Designing a minibinder against the arsenate-mycothiol transferase ArsC1

The starting design is a 90-residue minibinder with three helices, the first two of which lie against the target, the bacterial arsenate-mycothiol transferase ArsC1. All structures and binding outcomes here are computer predictions, not measurements.

Target sequence: MTDQKPSVLFVCVHNAGRSQMAAGYLRDRAGDRIEVRSAGSMPADQINPVAVEAMREEGIDITAEQPKVLTTEAVQDSDVVITMGCGDSCPFFPGKRYEDWKLEDPAGQGIEAVRPIRDEIRSRIEALIEELLPPATPQQRDERQPSVLFVCKKNGGKSQMAAALMRKLAGDAVQAHSAGTAPGSALNALSAASVAEVGASLDGEHPKPIDPGLLLSVDRVVVVGEEAVVEPVPGMAGVLETWVIDEPSTRGIEGEERMRLIRDEIFGKVRELATELASED

Starting binder sequence: SITVASIKNHFENEIIRIKLKAKRYPGLYKSYIKKIKLLLRNLEKARKQVKEMDDEDKEEMLEVIDEFTKRAKKLKRKYERKYREQLRKQ

Co-folded model of the target and the binder:
């Protein structure tokens, strides 16, 4: 079984204060859905006792962790890398999301000075969770949020991959849906694995038919591949288009390699669509 | 691993994400400027790493990095202007 949770690495200099508090909050709030790591460029011998006290005030125990050195593998294995004052110590790898949180260093500070640092971390963690995990509430009608319905035949592969890649790319800036014209019974396992390799997820998804309300209301309806046909319906708010997607099996490419090629082509088209949706004019 | 495609896709994705966020949440330009500063820092890290590579595509990778650096700087200037406009309205 492949564990396909998004993963976050917090990095500060000592891995004793800021990164440990951030990891502690994220583990407490979303540890069942997000893989959480922390490290330091020059790790301390122990966790900052004042940080432990500050987190205990919030009901969070971080004492099970130890400061640990940042490794290349930890960065390579994480989807999101968040630095907290360690500057250029963190190597760059393509395909990772990098953030830098400017936070005061709690080292040598008493509890009164650490509490505001902790509270800023909590606020940022709450925002990060909203970006990385879809809200439980479906069908948000935010007029500033463009919306897309991706459609294929079975809704187990291509349309699911397109929607997941859009969610990975755009977060809450785009409302991404998927559906099938003749939905199957299950997600395609290779499709799920292939998007997981690039940090997207099909967790919690299932094949489903086209919702007539979504068809009418979304800004874009995208048929992914030529196997499905969606007829334009009078009153549609948005544009209907079809993406032609190559089929590598026609030249003997199968399995994981086949699915990666399909994913990469779909991701290219998702990027083009996202660029259009980002346009101010 | 570092390839022409992976560099191009990474930085394209980051620029798209910033632009989508700015359209979704207009007015938070100080935050978008910070994200672009980090993006420029990562472009410089990528340049240093590619210069140390023994790879036949090295020159093409550096050209891609230079182009994204120009695009990021242009976007940063745009949001700096919008931020100044925002401050004048207060």
């Amino acid at each position: 079984m492949t564990d396909q949770k998004p993963s976050v690495l917090f990095v500060c200099v000592h891995n004793a204060g800021r990164s440990q508090m951030a990891a502690g909050y994220l583990r407490d709030r979303a540890g069942d859905r997000i893989e959480v790591r922390s490290a330091g460029s020059m790790p301390a011998d122990q966790i900052n006792p004042v940080a432990v006290e500050a987190m205990r005030e919030e009901g969070i125990d971080i004492t099970a962790e130890q400061p640990k050195v940042l490794t290349t593998e930890a960065v390579q294995d994480s989807d999101v890398v968040i630095t907290m004052g360690c500057g250029d110590s963190c190597p760059f790898f393509p395909g990772k999301r990098y953030e830098d949180w400017k936070l005061e260093d709690p080292a040598g500070q008493g509890i009164e000075a650490v509490r505001p640092i902790r509270d800023e971390i909590r606020s940022r963690i709450e925002a990060l969770i909203e970006e990385l995990l879809p809200p439980a509430t479906p069908q948000q009608r935010d007029e500033r949020q463009p919306s897309v319905l991706f459609v294929c035949k079975k809704n187990g592969g291509k349309s699911q991959m397109a929607a997941a890649l859009m969610r990975k790319l755009a977060g809450d800036a785009v409302q991404a849906h998927s559906a099938g014209t003749a939905p199957g019974s299950a997600l395609n396992a290779l499709s799920a694995a292939s998007v997981a390799e690039v940090g997207a997820s099909l967790d919690g998804e299932h094949p489903k038919p086209i919702d007539p309300g979504l068809l009418l209301s979304v800004d874009r309806v995208v048929v992914v591949g030529e196997e499905a046909v969606v007829e334009p319906v009078p009153g549609m708010a948005g544009v209907l288009e079809t993406w032609v997607i190559d089929e590598p099996s026609t030249r003997g490419i199968e399995g994981e390699e086949r699915m990666r090629l399909i994913r990469d082509e779909i991701f290219g088209k998702v990027r083009e669509l996202a660029t259009e949706l980002a346009s101010e004019d | 691993s570092i390839t022409v495609a992976s560099i191009k896709n990474h930085f394209e994705n980051e620029i798209i994400r910033i632009k989508l966020k700015a359209k979704r949440y207009p007015g938070l330009y100080k935050s978008y400027i910070k994200k672009i500063k980090l993006l420029l820092r990562n472009l410089e890290k990528a340049r240093k790493q590619v210069k140390e590579m023994d790879d036949e595509d090295k020159e093409e990778m550096l050209e891609v990095i230079d182009e994204f650096t120009k695009r990021a700087k242009k976007l940063k200037r745009k949001y700096e202007r919008k931020y100044r406009e925002q401050l004048r309205k207060q």

On binder helix 1, N13, I16 and L20 rest on a helical target surface that includes L169, R271 and L277, while K21 and R24 reach acidic loop residues. Helix 2 covers the target's strand residues Y98 to D100 and loop residue F92. Helix 3 adds a salt bridge from K78 to target E280. Each round makes substitutions in the parent, the best binder so far.

1. What does N13D+R17K+A46L do? Predicted binding is about the same, so the parent stays. On helix 1, D13 turns a hydrogen bond with target R271 into a salt bridge. K17 gives up arginine's hydrogen bond to the backbone of target L169, resting against that residue and near the like-charged K168. On helix 2, L46 touches target F92 as alanine did. A gain and a loss may cancel, but this round cannot separate them.

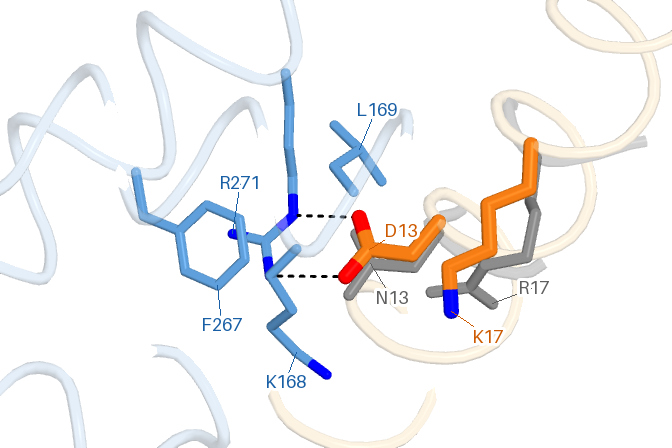
N13D and R17K near target K168, L169, F267 and R271, with old side chains in gray, new ones in orange and target residues in blue. The close-ups each come from a single predicted structure, whose polar contacts are dashed; the text counts only contacts that most of the models share.

2. How does K23L+L38Y fare? The predicted effect is neutral, and neither substitution is kept. On helix 1, L23 exchanges lysine's hydrogen bonds to the backbone of target L277 and S279 for packing against R144 and P146. On helix 2, Y38 loses target Y98 but retains E99 and D100, adding hydrogen bonds to the D100 backbone and R124. Together these trades appear to break even.

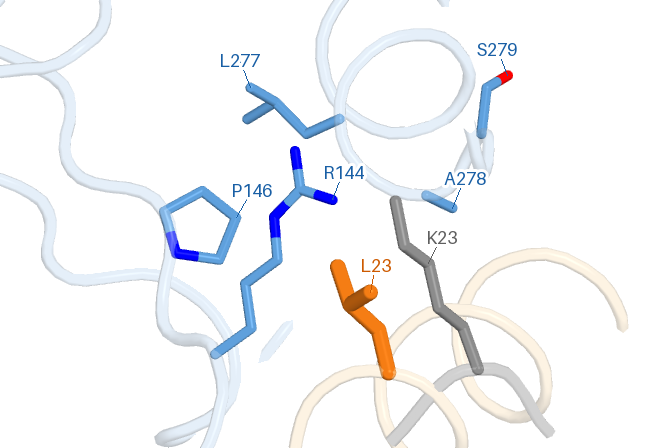
K23L with target R144, P146, L277, A278 and S279.

3. Does Q49L alone change anything? Predicted binding hardly moves, and the parent stands. Leucine cannot make glutamine's hydrogen bond from helix 2 to the backbone of target F92, and it finds no lasting contact instead. That bond seems to contribute little.

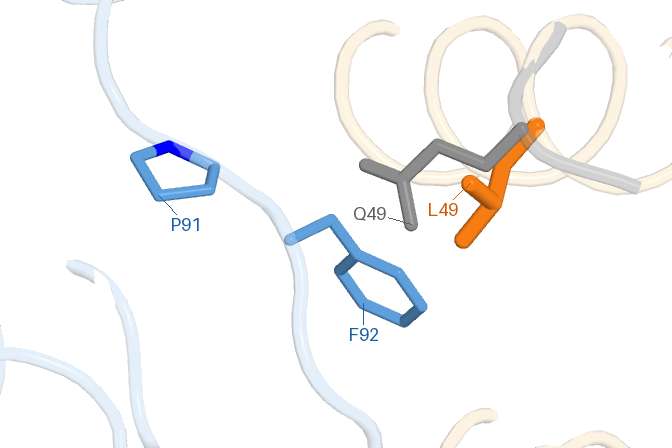
Q49L beside target P91 and F92.

4. What happens with N13D by itself? Predicted binding is stronger, and this design becomes the parent. Aspartate is close to asparagine in size and keeps the packing against target L169 and R271, while its negative charge allows a salt bridge with R271. That bridge is the likely source of the gain, even though binder R17 now lies near the positive target K168. In round 1, R17K, A46L or both apparently masked the benefit.

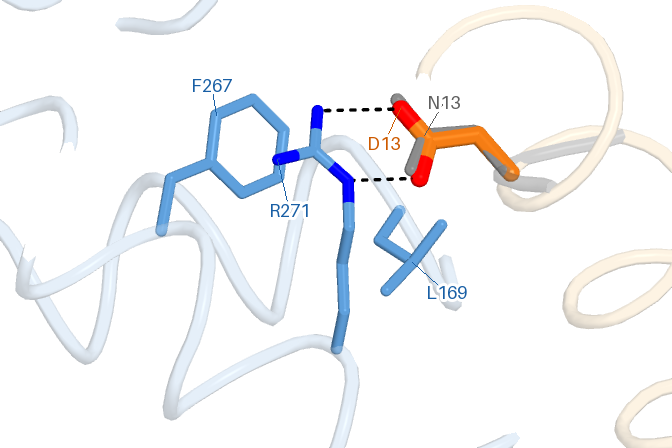
N13D with target L169, F267 and R271.

5. What follows from K37E+Y83E? There is no appreciable change in predicted binding, and the pair is set aside. Position 37 on helix 2 and position 83 on helix 3 make no consistent contact with the target before or after, so the added negative charges have no direct partner.

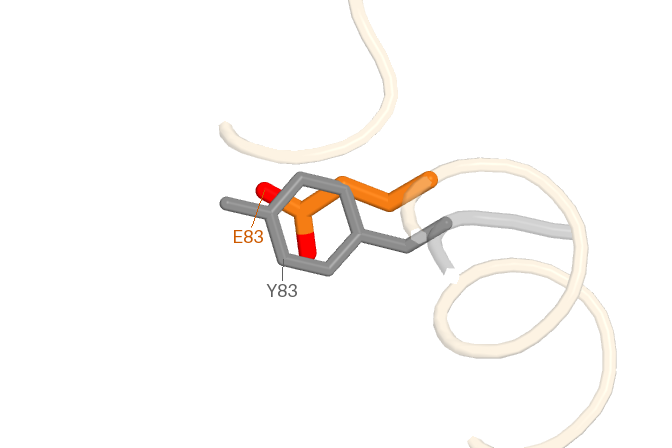
Y83E, with no target residue close enough to be drawn.

6. How does the design respond to H10E? Predicted binding stays roughly level, so histidine remains. H10, on helix 1, lies against target F92, P94 and Y98 and hydrogen-bonds to the G95 backbone. Glutamate holds none of these contacts, and the binder shifts on the target. Either the contacts are dispensable or the new placement compensates for them.

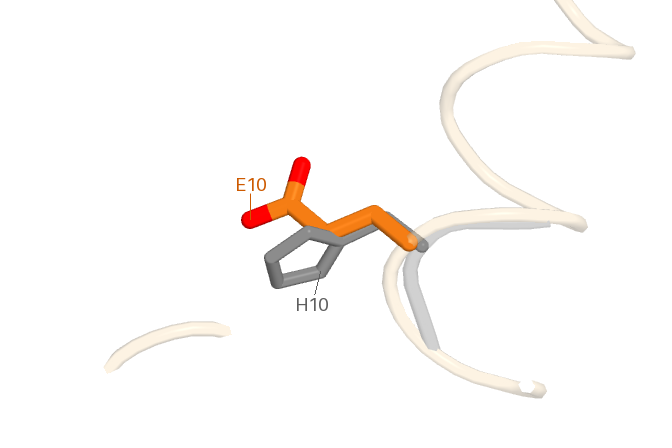
H10E, with the old binder laid onto the new pose and no target residue near enough to be drawn.

7. Where does S6E+K21F+S31E leave the design? The predicted effect is negligible, and the parent is retained. On helix 1, E6 touches target P94 as serine did, while F21 swaps lysine's salt bridges with target E131 and D172 for nonpolar contact with A173. Position 31 on helix 2 stays out of contact. Exposed salt bridges compete with water, which may explain why the swap is tolerated.

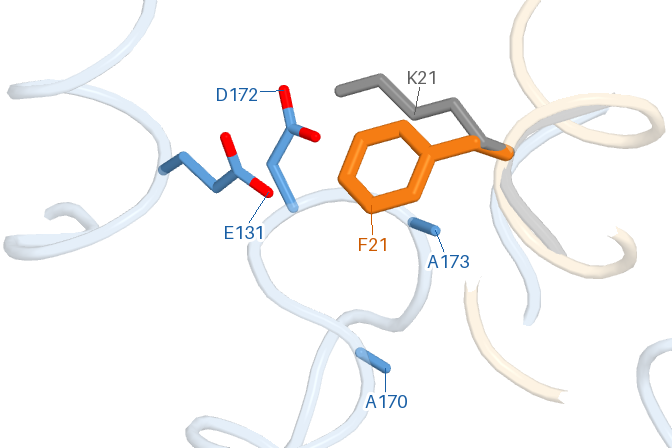
K21F among target E131, A170, D172 and A173.

8. What is the effect of E14A+K23G+R24A? Predicted binding is weaker, and these helix 1 substitutions are dropped. A24 still touches target A173 but loses arginine's salt bridge with D142 and its contact with Q145. G23 loses the hydrogen bonds to the backbone of target L277 and S279, along with packing against A278. E14 only grazed target K96 and R97. The binder shifts, and its I16 comes away from target R271. Lost contacts and glycine's tendency to loosen helices could both contribute, but no single substitution can be blamed.

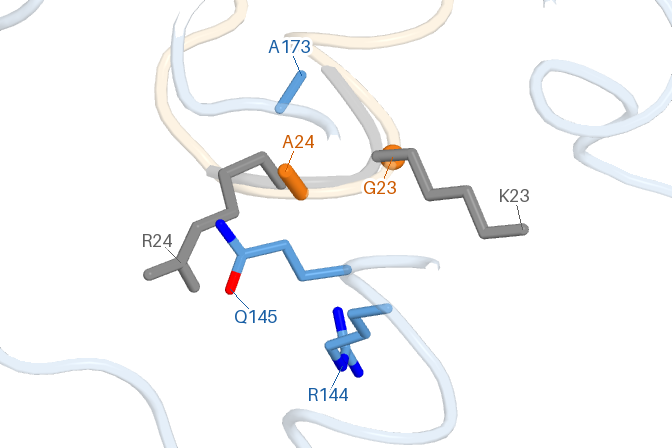
R24A and K23G near target R144, Q145 and A173, with the old binder laid onto the new pose.

9. What comes of K21F+K34E+L38Q? The predicted effect is positive, and all three pass into the parent. F21 again rests on target A173. On helix 2, K34E removes a positive charge from beside target R124, though E34 makes no stable contact here. Q38 leaves target Y98, keeps E99 and hydrogen-bonds to the D100 backbone, while binder N42 gains a hydrogen bond to the Y98 backbone. Since the set containing K21F in round 7 was neutral, reduced repulsion and better polar pairing with the strand are plausible causes, although neither is isolated.

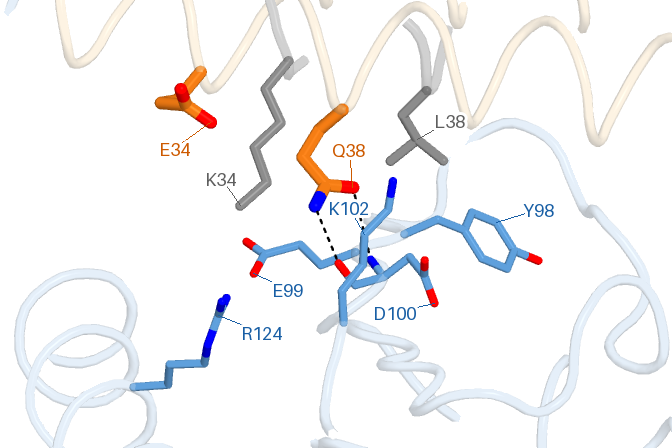
L38Q and K34E with target Y98, E99, D100, K102 and R124.

10. How does I16T+R41I compare with the parent? Predicted binding is far weaker, and both are discarded. On helix 1, I16 spans target L169, R271 and A274, whereas the smaller, more polar threonine reaches only A274. On helix 2, I41 gives up arginine's contact with the like-charged target K102 and merely brushes D100. Binder K23 also loses target A278 and S279, and the bridge from binder K78 to target E280 disappears. Poorer filling at position 16 may loosen this whole side of the interface, but R41I could share responsibility.

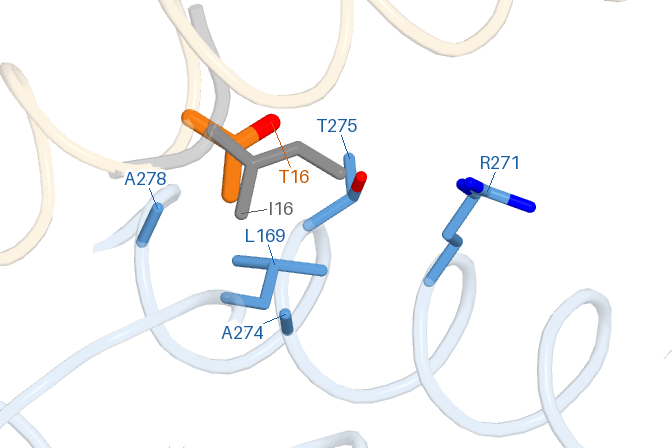
I16T with target L169, R271, A274, T275 and A278.

11. What about H10W+F21R? The predicted effect is negative, so the parent is unchanged. W10 keeps target F92 but moves its other packing and its backbone hydrogen bond to K96. R21 touches target E131 and forms a salt bridge with D172. Although binder K35 gains a bridge to target E99, binder F11 and K45 lose target F92, and D13 no longer packs against target R271. Because glutamate at 10 and lysine at 21 were tolerated earlier, tryptophan's bulk is a reasonable but unproven suspect.

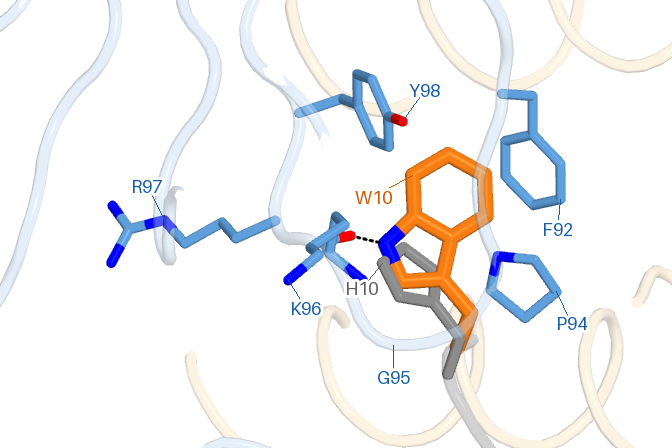
H10W beside target F92, P94, G95, K96, R97 and Y98.

12. What does L28K+Y83E bring? Predicted binding is stronger, and the pair is carried forward. Neither loop position 28 nor helix 3 position 83 is in regular contact with the target, before or after. Elsewhere, binder R41 stops packing against target K102. The contacts do not explain this gain.

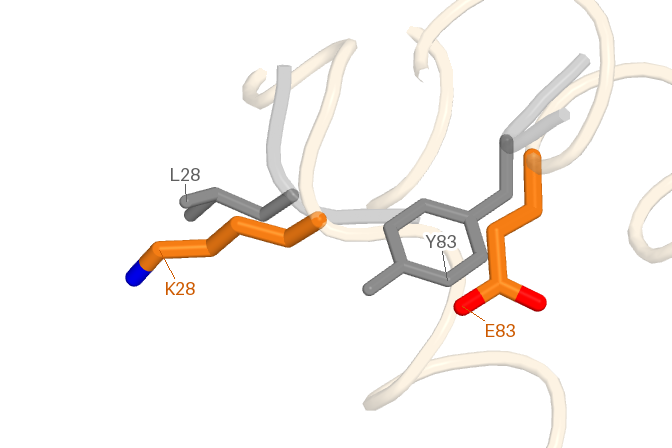
L28K and Y83E, with no target residue close enough to be shown.

13. How does R17L+K19Y turn out? It weakens predicted binding and is not adopted. On helix 1, L17 removes a positive charge near target R97 and touches A170, while Y19 skims target A278 as lysine did. Neighboring contacts rearrange: binder L20 trades target L277 for A173, F21 loses target A173, and K23 gains packing but loses its hydrogen bond to target S279. This disturbance may outweigh any relief of repulsion.

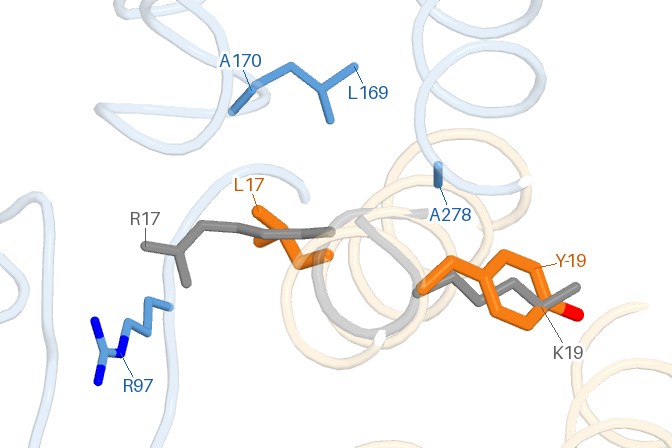
R17L and K19Y with target R97, L169, A170 and A278.

14. What results from K37E+Q49I? The predicted effect is positive, and both helix 2 substitutions are kept. E37 remains out of contact. I49 gives up the hydrogen bond to the backbone of target F92 and lies against both F92 and P94, whose rings suit a nonpolar partner. Binder H10 moves from those rings toward target K96 and R97, and binder F21 gains target E130. K37E was part of a neutral pair in round 5, which points toward I49 without proving it. Leucine at 49 gave no gain in an earlier parent, so side-chain shape or context probably matters too.

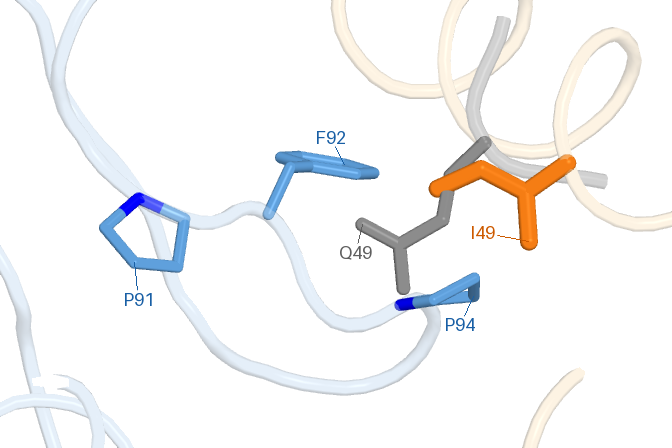
Q49I beside target P91, F92 and P94.

The best design overall comes from round 14 and carries N13D+K21F+L28K+K34E+K37E+L38Q+Q49I+Y83E. Its predicted binding is far stronger than that of the starting design, and its interface is modelled with confidence.

Final binder sequence: SITVASIKNHFEDEIIRIKLFAKRYPGKYKSYIEKIEQLLRNLEKARKIVKEMDDEDKEEMLEVIDEFTKRAKKLKRKYERKEREQLRKQ

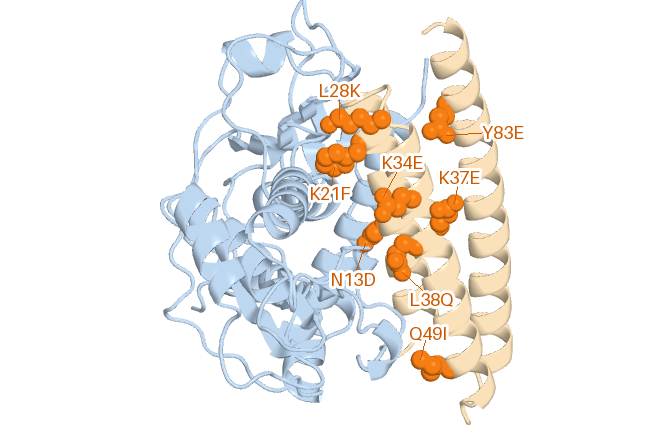
The whole final complex, with the target in pale blue, the binder in pale orange and side chains that differ from the start as orange spheres.

For this target, the predictions favor a binder helix 1 with aspartate at 13 to pair with target R271, the one gain traced to a single substitution. Beside it, nonpolar I16 and L20 cover the target's helical surface around L169, A274 and L277. The favored design also sets F21 against target A173 and keeps the long, positive R24 for target D142 and D172, with K78 and K82 on helix 3 for target E280.

On helix 2, the predictions favor a combination of glutamate at 34, which ends up bridging to target R124, amides at 38 and 42 for the target strand's backbone, and isoleucine at 49 for target F92 and P94. They argue against a small polar residue at 16 combined with isoleucine at 41, and against stripping the side chains from 14, 23 and 24 together. H10W+F21R and R17L+K19Y are also disfavored, suggesting that a new contact is worth little if it displaces its neighbors' packing.